# An antibody Fv against the cyanophage Pam3 plug protein gp18

Target, the cyanophage baseplate Pam3 plug gp18 domain-containing protein (possibly one domain of it): MIYITVPDENDSLSQITINETDYNIRFTYNECYDYWSFGLYNSDEEPVVAMTRIVPNFPLFHFYSGGSLPDGVFGCISDTEKVGREAFNEGTAEFVFIPSDEMDE

Starting antibody Fv, heavy (VH) and light (VL) chains: VH: EVQLVESGGGLVQPGGSLRLSCAASGFKLSSYIMHWVRKAPGKGLEWVARIIIILSYPRYADSVKGRFTISADTSKNTAYLQMNSLRAEDTAVYYCSRQDLLTSDGLDYWGQGTLVTVSS VL: DIQMTQSPSSLSASVGDRVTITCRASQDIEDWLAWYQEKPGKAPKLLIYSADNLESGVPSRFSGSRSGTDFTLTISSLQPEDFATYYCQQDFDYRGTFGQGTKVEIK

Here is the predicted structure of the unmutated complex.
Amino acid sequence: MIYITVPDENDSLSQITINETDYNIRFTYNECYDYWSFGLYNSDEEPVVAMTRIVPNFPLFHFYSGGSLPDGVFGCISDTEKVGREAFNEGTAEFVFIPSDEMDE
Amino acid sequence: EVQLVESGGGLVQPGGSLRLSCAASGFKLSSYIMHWVRKAPGKGLEWVARIIIILSYPRYADSVKGRFTISADTSKNTAYLQMNSLRAEDTAVYYCSRQDLLTSDGLDYWGQGTLVTVSS
Amino acid sequence: DIQMTQSPSSLSASVGDRVTITCRASQDIEDWLAWYQEKPGKAPKLLIYSADNLESGVPSRFSGSRSGTDFTLTISSLQPEDFATYYCQQDFDYRGTFGQGTKVEIK
Repeated sequence: MIYITVPDENDSLSQITINETDYNIRFTYNECYDYWSFGLYNSDEEPVVAMTRIVPNFPLFHFYSGGSLPDGVFGCISDTEKVGREAFNEGTAEFVFIPSDEMDE
Repeated sequence: EVQLVESGGGLVQPGGSLRLSCAASGFKLSSYIMHWVRKAPGKGLEWVARIIIILSYPRYADSVKGRFTISADTSKNTAYLQMNSLRAEDTAVYYCSRQDLLTSDGLDYWGQGTLVTVSS
Repeated sequence: DIQMTQSPSSLSASVGDRVTITCRASQDIEDWLAWYQEKPGKAPKLLIYSADNLESGVPSRFSGSRSGTDFTLTISSLQPEDFATYYCQQDFDYRGTFGQGTKVEIK
């Protein structure tokens, strides 16, 4: 499984490679309502995963049959019920991708 | 065919312990989130605990934190609920159920349930 | 914590009636809501997932909908086998909170 770095910025866009495919991943923090969100974009900057709230759960979004999604599950592990602004910086939360092939199909 | 079979229920005194088992067949636990849900007499369904099997990542309802432990043995394809410091309000039929980790399409299969009675 | 308020607690209806059951979330849970049917002596059965998706093998008279934090289960034409208790459950966070249940009785 892949532990994904969430940059210490309220709005960031980074490159990530999953299953040999390159994506851009965006993280945003909403100061008004105190939550993080992520989105995933292909190399042409087209949305693959719309901006989705990060809660301490798996999966974070519904599977879509579009065929452009990475084969696996995005989710968040957390020591706390709420994933606050400093959660990723302090290591109390982790943003994770689990490839389907690790699930022993 | 997918099956879940609960066992280990019974009569126990307050403060006692029981271990429930959920034997799964027709699927591998590693692709699933396993849940325990209970139904007390005259009450509705109450979520108790879950475990994301591949992560060994458990979560509990506040009413059972510190007293109950959910676990799994993938070699036996079986999930467990260790219940300690039992109280009268823990009296219920306990169901195990599964949730697909990839599709998250609800609790699609349930066992028959096992009755736990906590009484002096 | 997310609270799920289900209404009514019970209702009586005749065969053929349109039945509507409502579940309200205390906060935005997007569409992470499922509906279950429970009959006496049997385990619950999944009817609807992701607010409006019909589970395989469930009759098409069952449907789900969402308006904001309000969710509705509809039985378009009640059948005798639909006598049961119905529950909603949120799955937005790790807590799988259930509503209180709605008992549907046939007149």

The site on the target includes a loop from Arg53 to Phe63, strands bearing Val73, Ile77 and Ile98, and helical Glu102 and Met103. The heavy chain covers a largely hydrophobic patch around target Phe58, while the light chain meets target Asn57, His62 and Glu81. Residues are numbered sequentially along each chain.

All structures and binding effects here come from computation and are not experimental results. Each mutant is made from, and compared with, the working design, the best one so far.

## Heavy CDR-H2

What happens when heavy I54S and heavy R59P are combined?

Prediction: Binding is greatly reduced, and no reliable pose emerges. Heavy Ile54 rests against target Ile98, Glu102 and Met103, and heavy Arg59 hydrogen-bonds to the backbone of target Ser78. Serine offers little hydrophobic surface, and proline restricts the backbone, so either could be responsible.

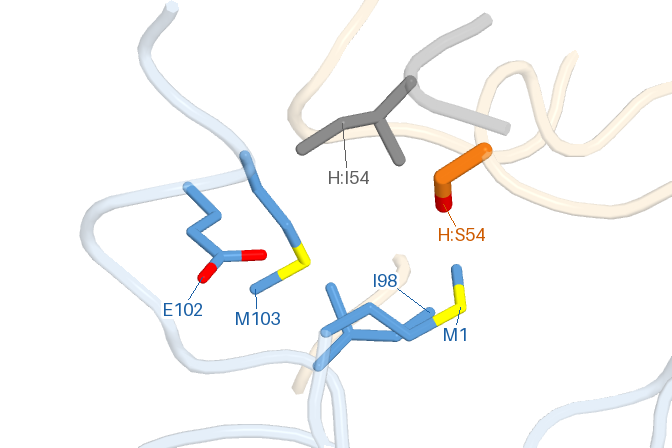
Heavy I54S beside target Met1, Ile98, Glu102 and Met103, with the old side chain gray, the new one orange and target residues blue. The close-ups each come from a single predicted structure, whose polar contacts are dashed; the text goes by what most predictions agree on, which may be fewer bonds.

What does heavy Y57W do?

Prediction: Binding is improved. The tyrosine lies on target Phe58 and Ile77 and hydrogen-bonds to the Ser78 backbone. Tryptophan gives up that bond but spreads across target Pro56, Phe58, Cys76, Ile77 and Ser78, while light Phe92 gains contact with target Arg53. The broader ring appears to be worth more than the hydrogen bond. This mutant becomes the working design.

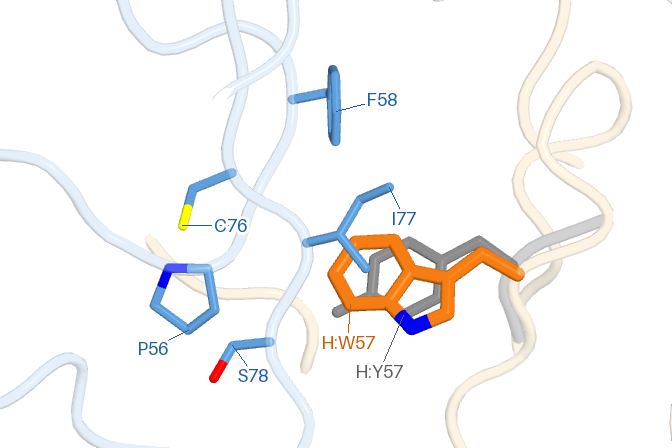
Heavy Y57W with target Pro56, Phe58, Cys76, Ile77 and Ser78.

## The light chain and its heavy-chain partners

How does heavy S31G fare together with light S50R?

Prediction: Binding is reduced. Heavy Ser31 contacts target Met103 and hydrogen-bonds to its backbone, whereas glycine hardly reaches it. Light Arg50 presses against target His62, which the serine only grazes, but light Trp32 loses target Pro59 and Phe61. The losses may outweigh the gain, though the two mutations cannot be separated.

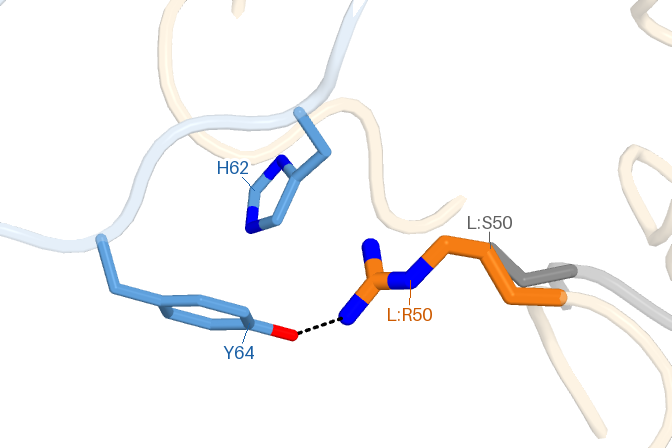
Light S50R near target His62 and Tyr64.

What follows from heavy W57Y with light W32Y?

Prediction: Binding is sharply reduced. Heavy Tyr57 recovers its bond to target Ser78 but packs only against Ile77. Light Trp32 covers target Pro59, Phe61 and His62, while tyrosine merely brushes the loop. The drop exceeds the earlier gain from heavy Y57W, suggesting that the large ring at light 32 matters too.

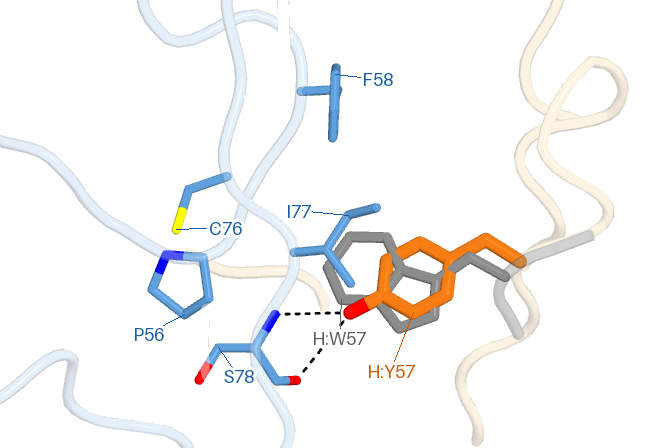
Heavy W57Y with target Pro56, Phe58, Cys76, Ile77 and Ser78.

## Heavy CDR-H3 and CDR-H2

What is the effect of heavy L102E?

Prediction: Binding is reduced. In the working design, this CDR-H3 leucine touches target Phe63, Gly72 and Met103. Glutamate contacts target Val73 and Met103 and hydrogen-bonds to Ser100, but also approaches Asp71. Repulsion between the acids, along with lost hydrophobic contact, probably outweighs the new bond.

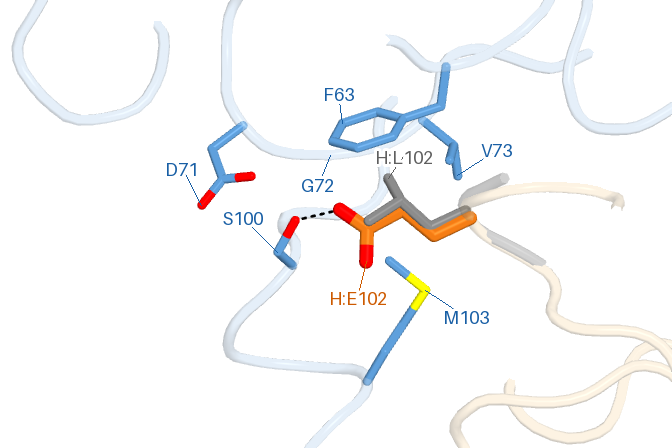
Heavy L102E among target Phe63, Asp71, Gly72, Val73, Ser100 and Met103.

How does the complex respond to heavy I52M?

Prediction: Binding is reduced by a wide margin. Both side chains sit against target Phe58 from CDR-H2, so that contact does not explain the result. Elsewhere, heavy Ser30 loses its bond to target Met103, heavy Trp57 leaves target Ser78, and heavy Ser104 leaves target Pro59. Isoleucine's particular shape may help seat the surrounding loops.

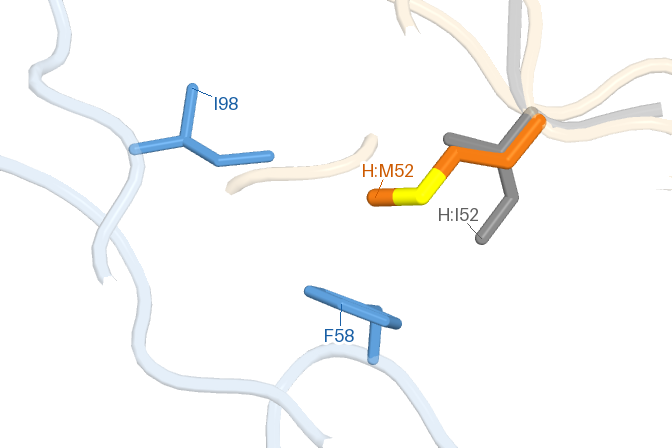
Heavy I52M beside target Phe58 and Ile98.

What does heavy R59A change?

Prediction: Binding is greatly reduced, with no dependable placement of the antibody. Alanine cannot make the arginine's hydrogen bond to the backbone of target Ser78. Whether the cause is that bond or some other role of the side chain is unclear from this mutant.

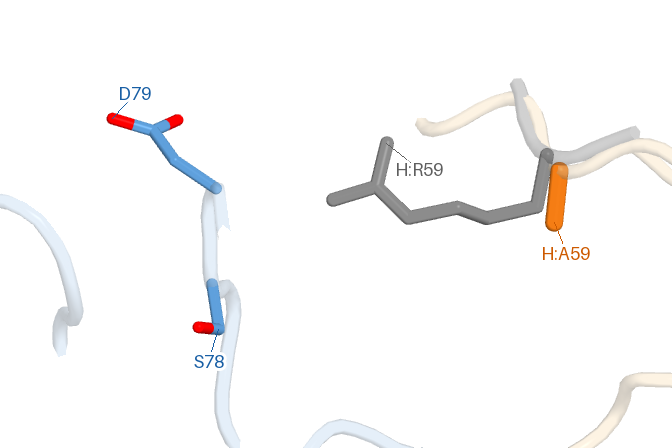
Heavy R59A, laid onto the earlier design's pose, near target Ser78 and Asp79.

What comes of heavy L101I?

Prediction: Binding is reduced. This CDR-H3 leucine contacts target Phe58 and Met103. Isoleucine keeps both and adds Val73, although light Phe92 loses target Arg53. The contacts offer no clear explanation; branching nearer the backbone may fit this loop less well.

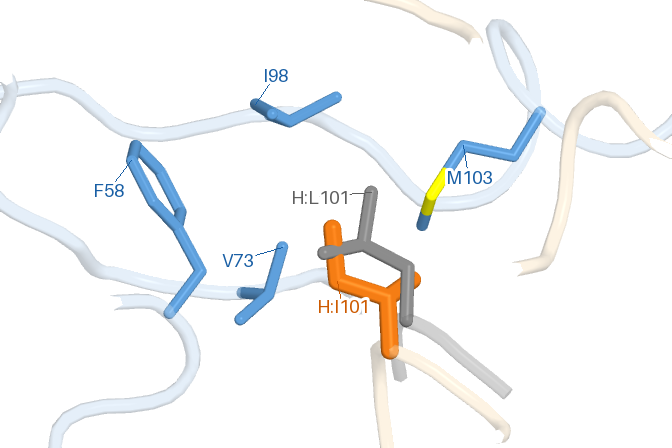
Heavy L101I with target Phe58, Val73, Ile98 and Met103.

## Heavy CDR-H1 and CDR-H2

How do heavy S30R and heavy I52T fare as a pair?

Prediction: Binding is strongly reduced, and the pose becomes uncertain. Heavy Ser30 hydrogen-bonds to the backbone of target Met103, and heavy Ile52 lies against target Phe58. Arginine adds bulk and charge, while threonine is smaller and more polar than isoleucine. The earlier sensitivity of heavy 52 makes it a suspect, but neither mutation is isolated.

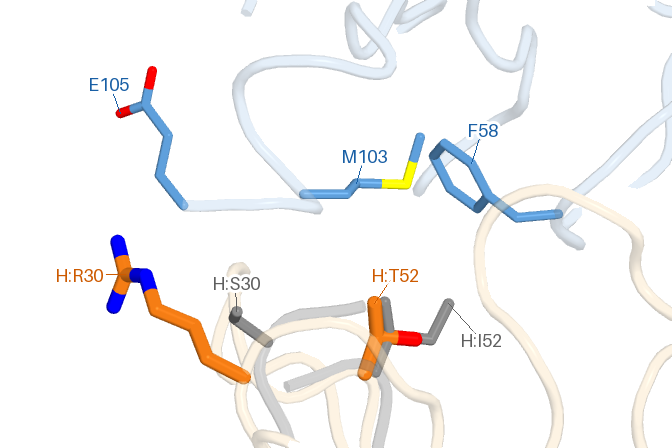
Heavy S30R and I52T, laid onto the earlier design's pose, with target Phe58, Met103 and Glu105.

What about heavy S30L with heavy R59N?

Prediction: Binding is improved. Heavy Leu30 trades the serine's hydrogen bond for packing against target Met103 and Glu105. Heavy Asn59 drops the bond to target Ser78 and makes no lasting target contact. Elsewhere, heavy Leu102 gains target Val73, light Tyr94 gains target Pro56, and heavy Asp62 no longer sits near the like-charged target Glu81.

Added packing may explain the gain, but neither mutation can be credited alone. The Ser78 bond is evidently dispensable here, so its loss does not readily explain the alanine result. Both mutations join heavy Y57W in the working design.

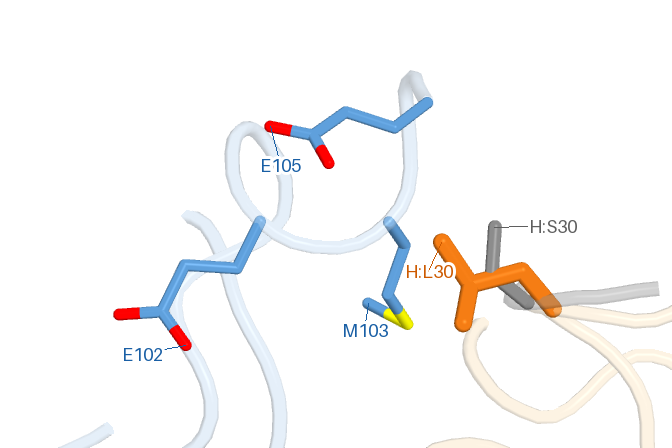
Heavy S30L beside target Glu102, Met103 and Glu105.

What results from heavy I33M plus heavy I54V?

Prediction: Binding is essentially unchanged. Heavy 33, in CDR-H1, only skims target Phe58 with either side chain. Heavy Val54 keeps the isoleucine's contacts with target Ile98 and Met103 and exchanges Glu102 for Met1. Both mutations preserve hydrophobic character, which may be why the pair is tolerated. Neither is carried forward.

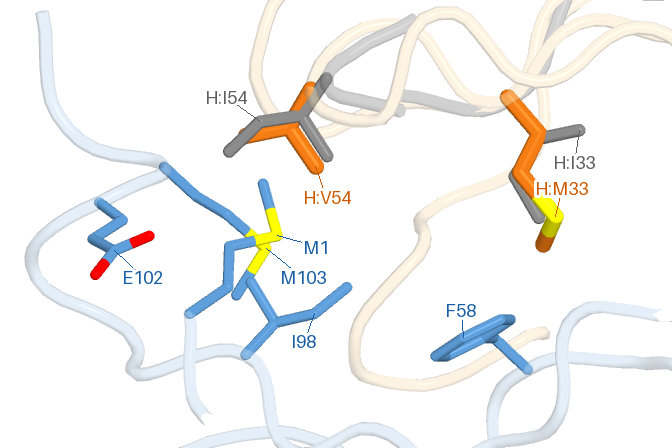
Heavy I54V and I33M with target Met1, Phe58, Ile98, Glu102 and Met103.

## The heavy loops around target Phe58

What does heavy L101K do?

Prediction: Binding is greatly reduced, and the model finds no convincing pose. Leucine at this position lies against target Phe58 and Met103. Lysine would bring a charge to those nonpolar side chains, probably shedding water with little compensation.

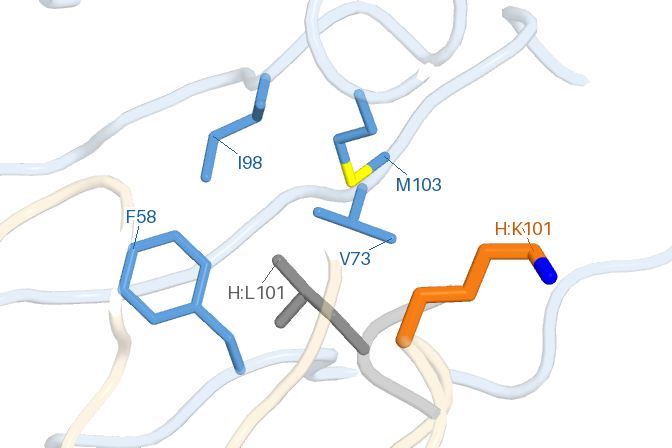
Heavy L101K, laid onto the earlier design's pose, with target Phe58, Val73, Ile98 and Met103.

How does heavy L101R fare alongside light D31Y?

Prediction: Binding is again sharply reduced, without a trustworthy pose. Arginine likewise brings charge toward target Phe58 and Met103, while light D31Y replaces an aspartate that touches and hydrogen-bonds to target His62. The lysine result suggests that the arginine could suffice, leaving the tyrosine's effect unknown.

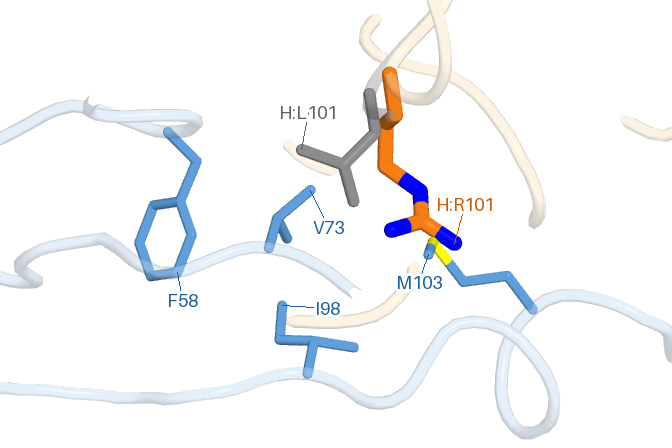
Heavy L101R, laid onto the earlier design's pose, with target Phe58, Val73, Ile98 and Met103.

What is the effect of heavy I52A?

Prediction: Binding is greatly reduced, and no pose is well supported. Alanine removes most of the side chain that meets target Phe58. Since methionine also fares poorly, this position seems to need a specific shape as well as hydrophobic bulk.

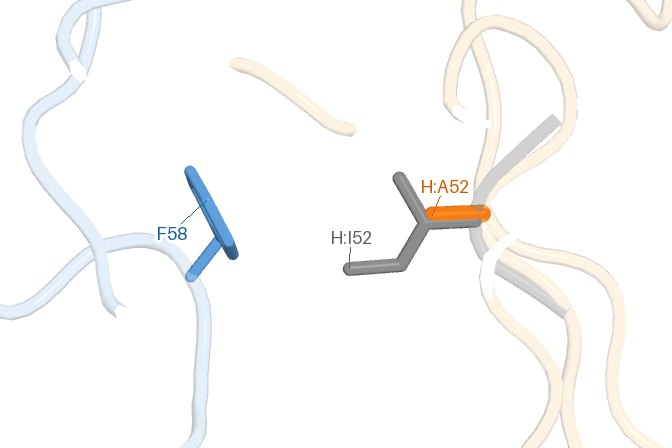
Heavy I52A, laid onto the earlier design's pose, beside target Phe58.

What happens with heavy L55A and heavy S104L?

Prediction: Binding is substantially reduced. Heavy Leu55 in CDR-H2 spans target Met1, Phe58, Ile77 and Ile98, but alanine reaches only Met1. Heavy 104 in CDR-H3 touches target Pro59 as either residue. Heavy Leu102 also loses target Phe63, and light Asp31 stops packing against target His62. A gap at heavy 55 is a plausible cause, although the bulkier heavy Leu104 could contribute.

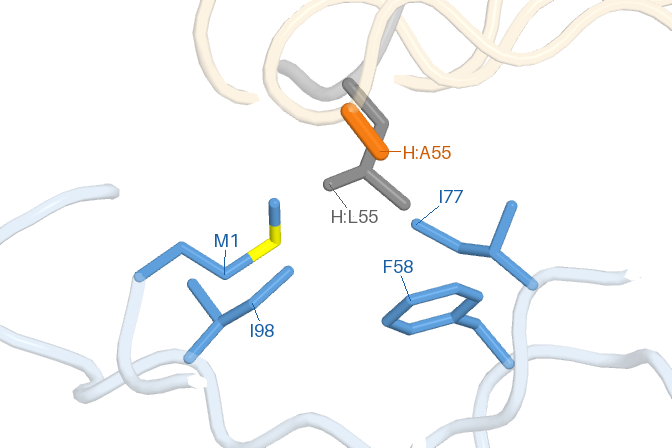
Heavy L55A with target Met1, Phe58, Ile77 and Ile98.

What does heavy L102I change?

Prediction: Binding is about unchanged. The leucine now contacts target Phe63, Gly72 and Val73; isoleucine keeps Phe63 and Val73 and swaps Gly72 for Met103. Set beside the glutamate result, this suggests a preference for hydrophobic side chains with some freedom of shape. The working design keeps leucine.

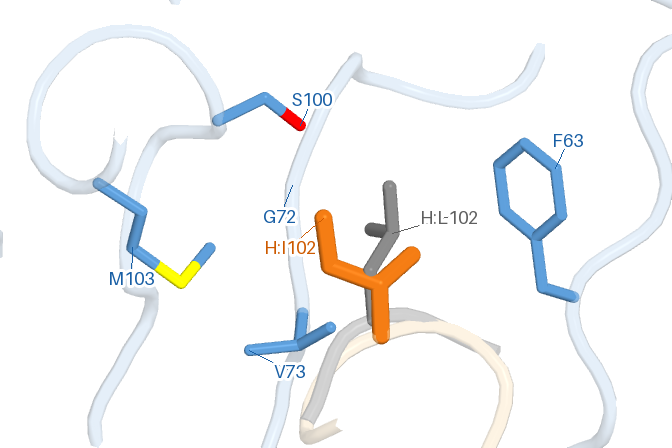
Heavy L102I among target Phe63, Gly72, Val73, Ser100 and Met103.

## The complete interface

The best design carries heavy S30L, Y57W and R59N. Its predicted binding is greatly improved over the start, and its interface is modelled with confidence.

Its sequence is: VH: EVQLVESGGGLVQPGGSLRLSCAASGFKLLSYIMHWVRKAPGKGLEWVARIIIILSWPNYADSVKGRFTISADTSKNTAYLQMNSLRAEDTAVYYCSRQDLLTSDGLDYWGQGTLVTVSS VL: DIQMTQSPSSLSASVGDRVTITCRASQDIEDWLAWYQEKPGKAPKLLIYSADNLESGVPSRFSGSRSGTDFTLTISSLQPEDFATYYCQQDFDYRGTFGQGTKVEIK

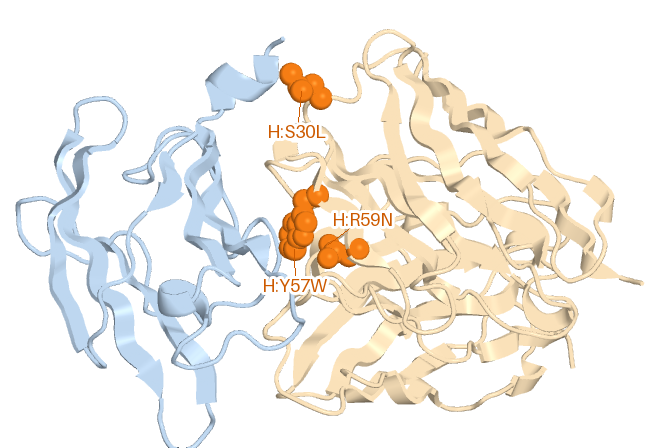
The whole final complex, with the target pale blue, the binder pale orange and side chains that differ from the start shown as orange spheres.

What does this target want from a binder?

The predictions favor closely fitted hydrophobic side chains around target Phe58: isoleucine at heavy 52, tryptophan at heavy 57, leucine at heavy 101 and probably leucine at heavy 55. Heavy 102 accepts leucine or isoleucine, and heavy 54 appears to accept isoleucine or valine. Leucine at heavy 30, beside target Met103, is favored together with asparagine at heavy 59.

On the light chain, the predictions point to tryptophan at 32 against the target loop. The best design also retains untested hydrogen bonds from the backbone of light 91 to 93 to target Asn57, and an untested salt bridge from light Arg95 to target Glu81.

The predictions disfavor positive charge at heavy 101, an acid at heavy 102 near target Asp71, and alanine at heavy 52 or 59. Even conservative swaps call for care at heavy 52 and 101, where shape appears to matter as well as hydrophobicity.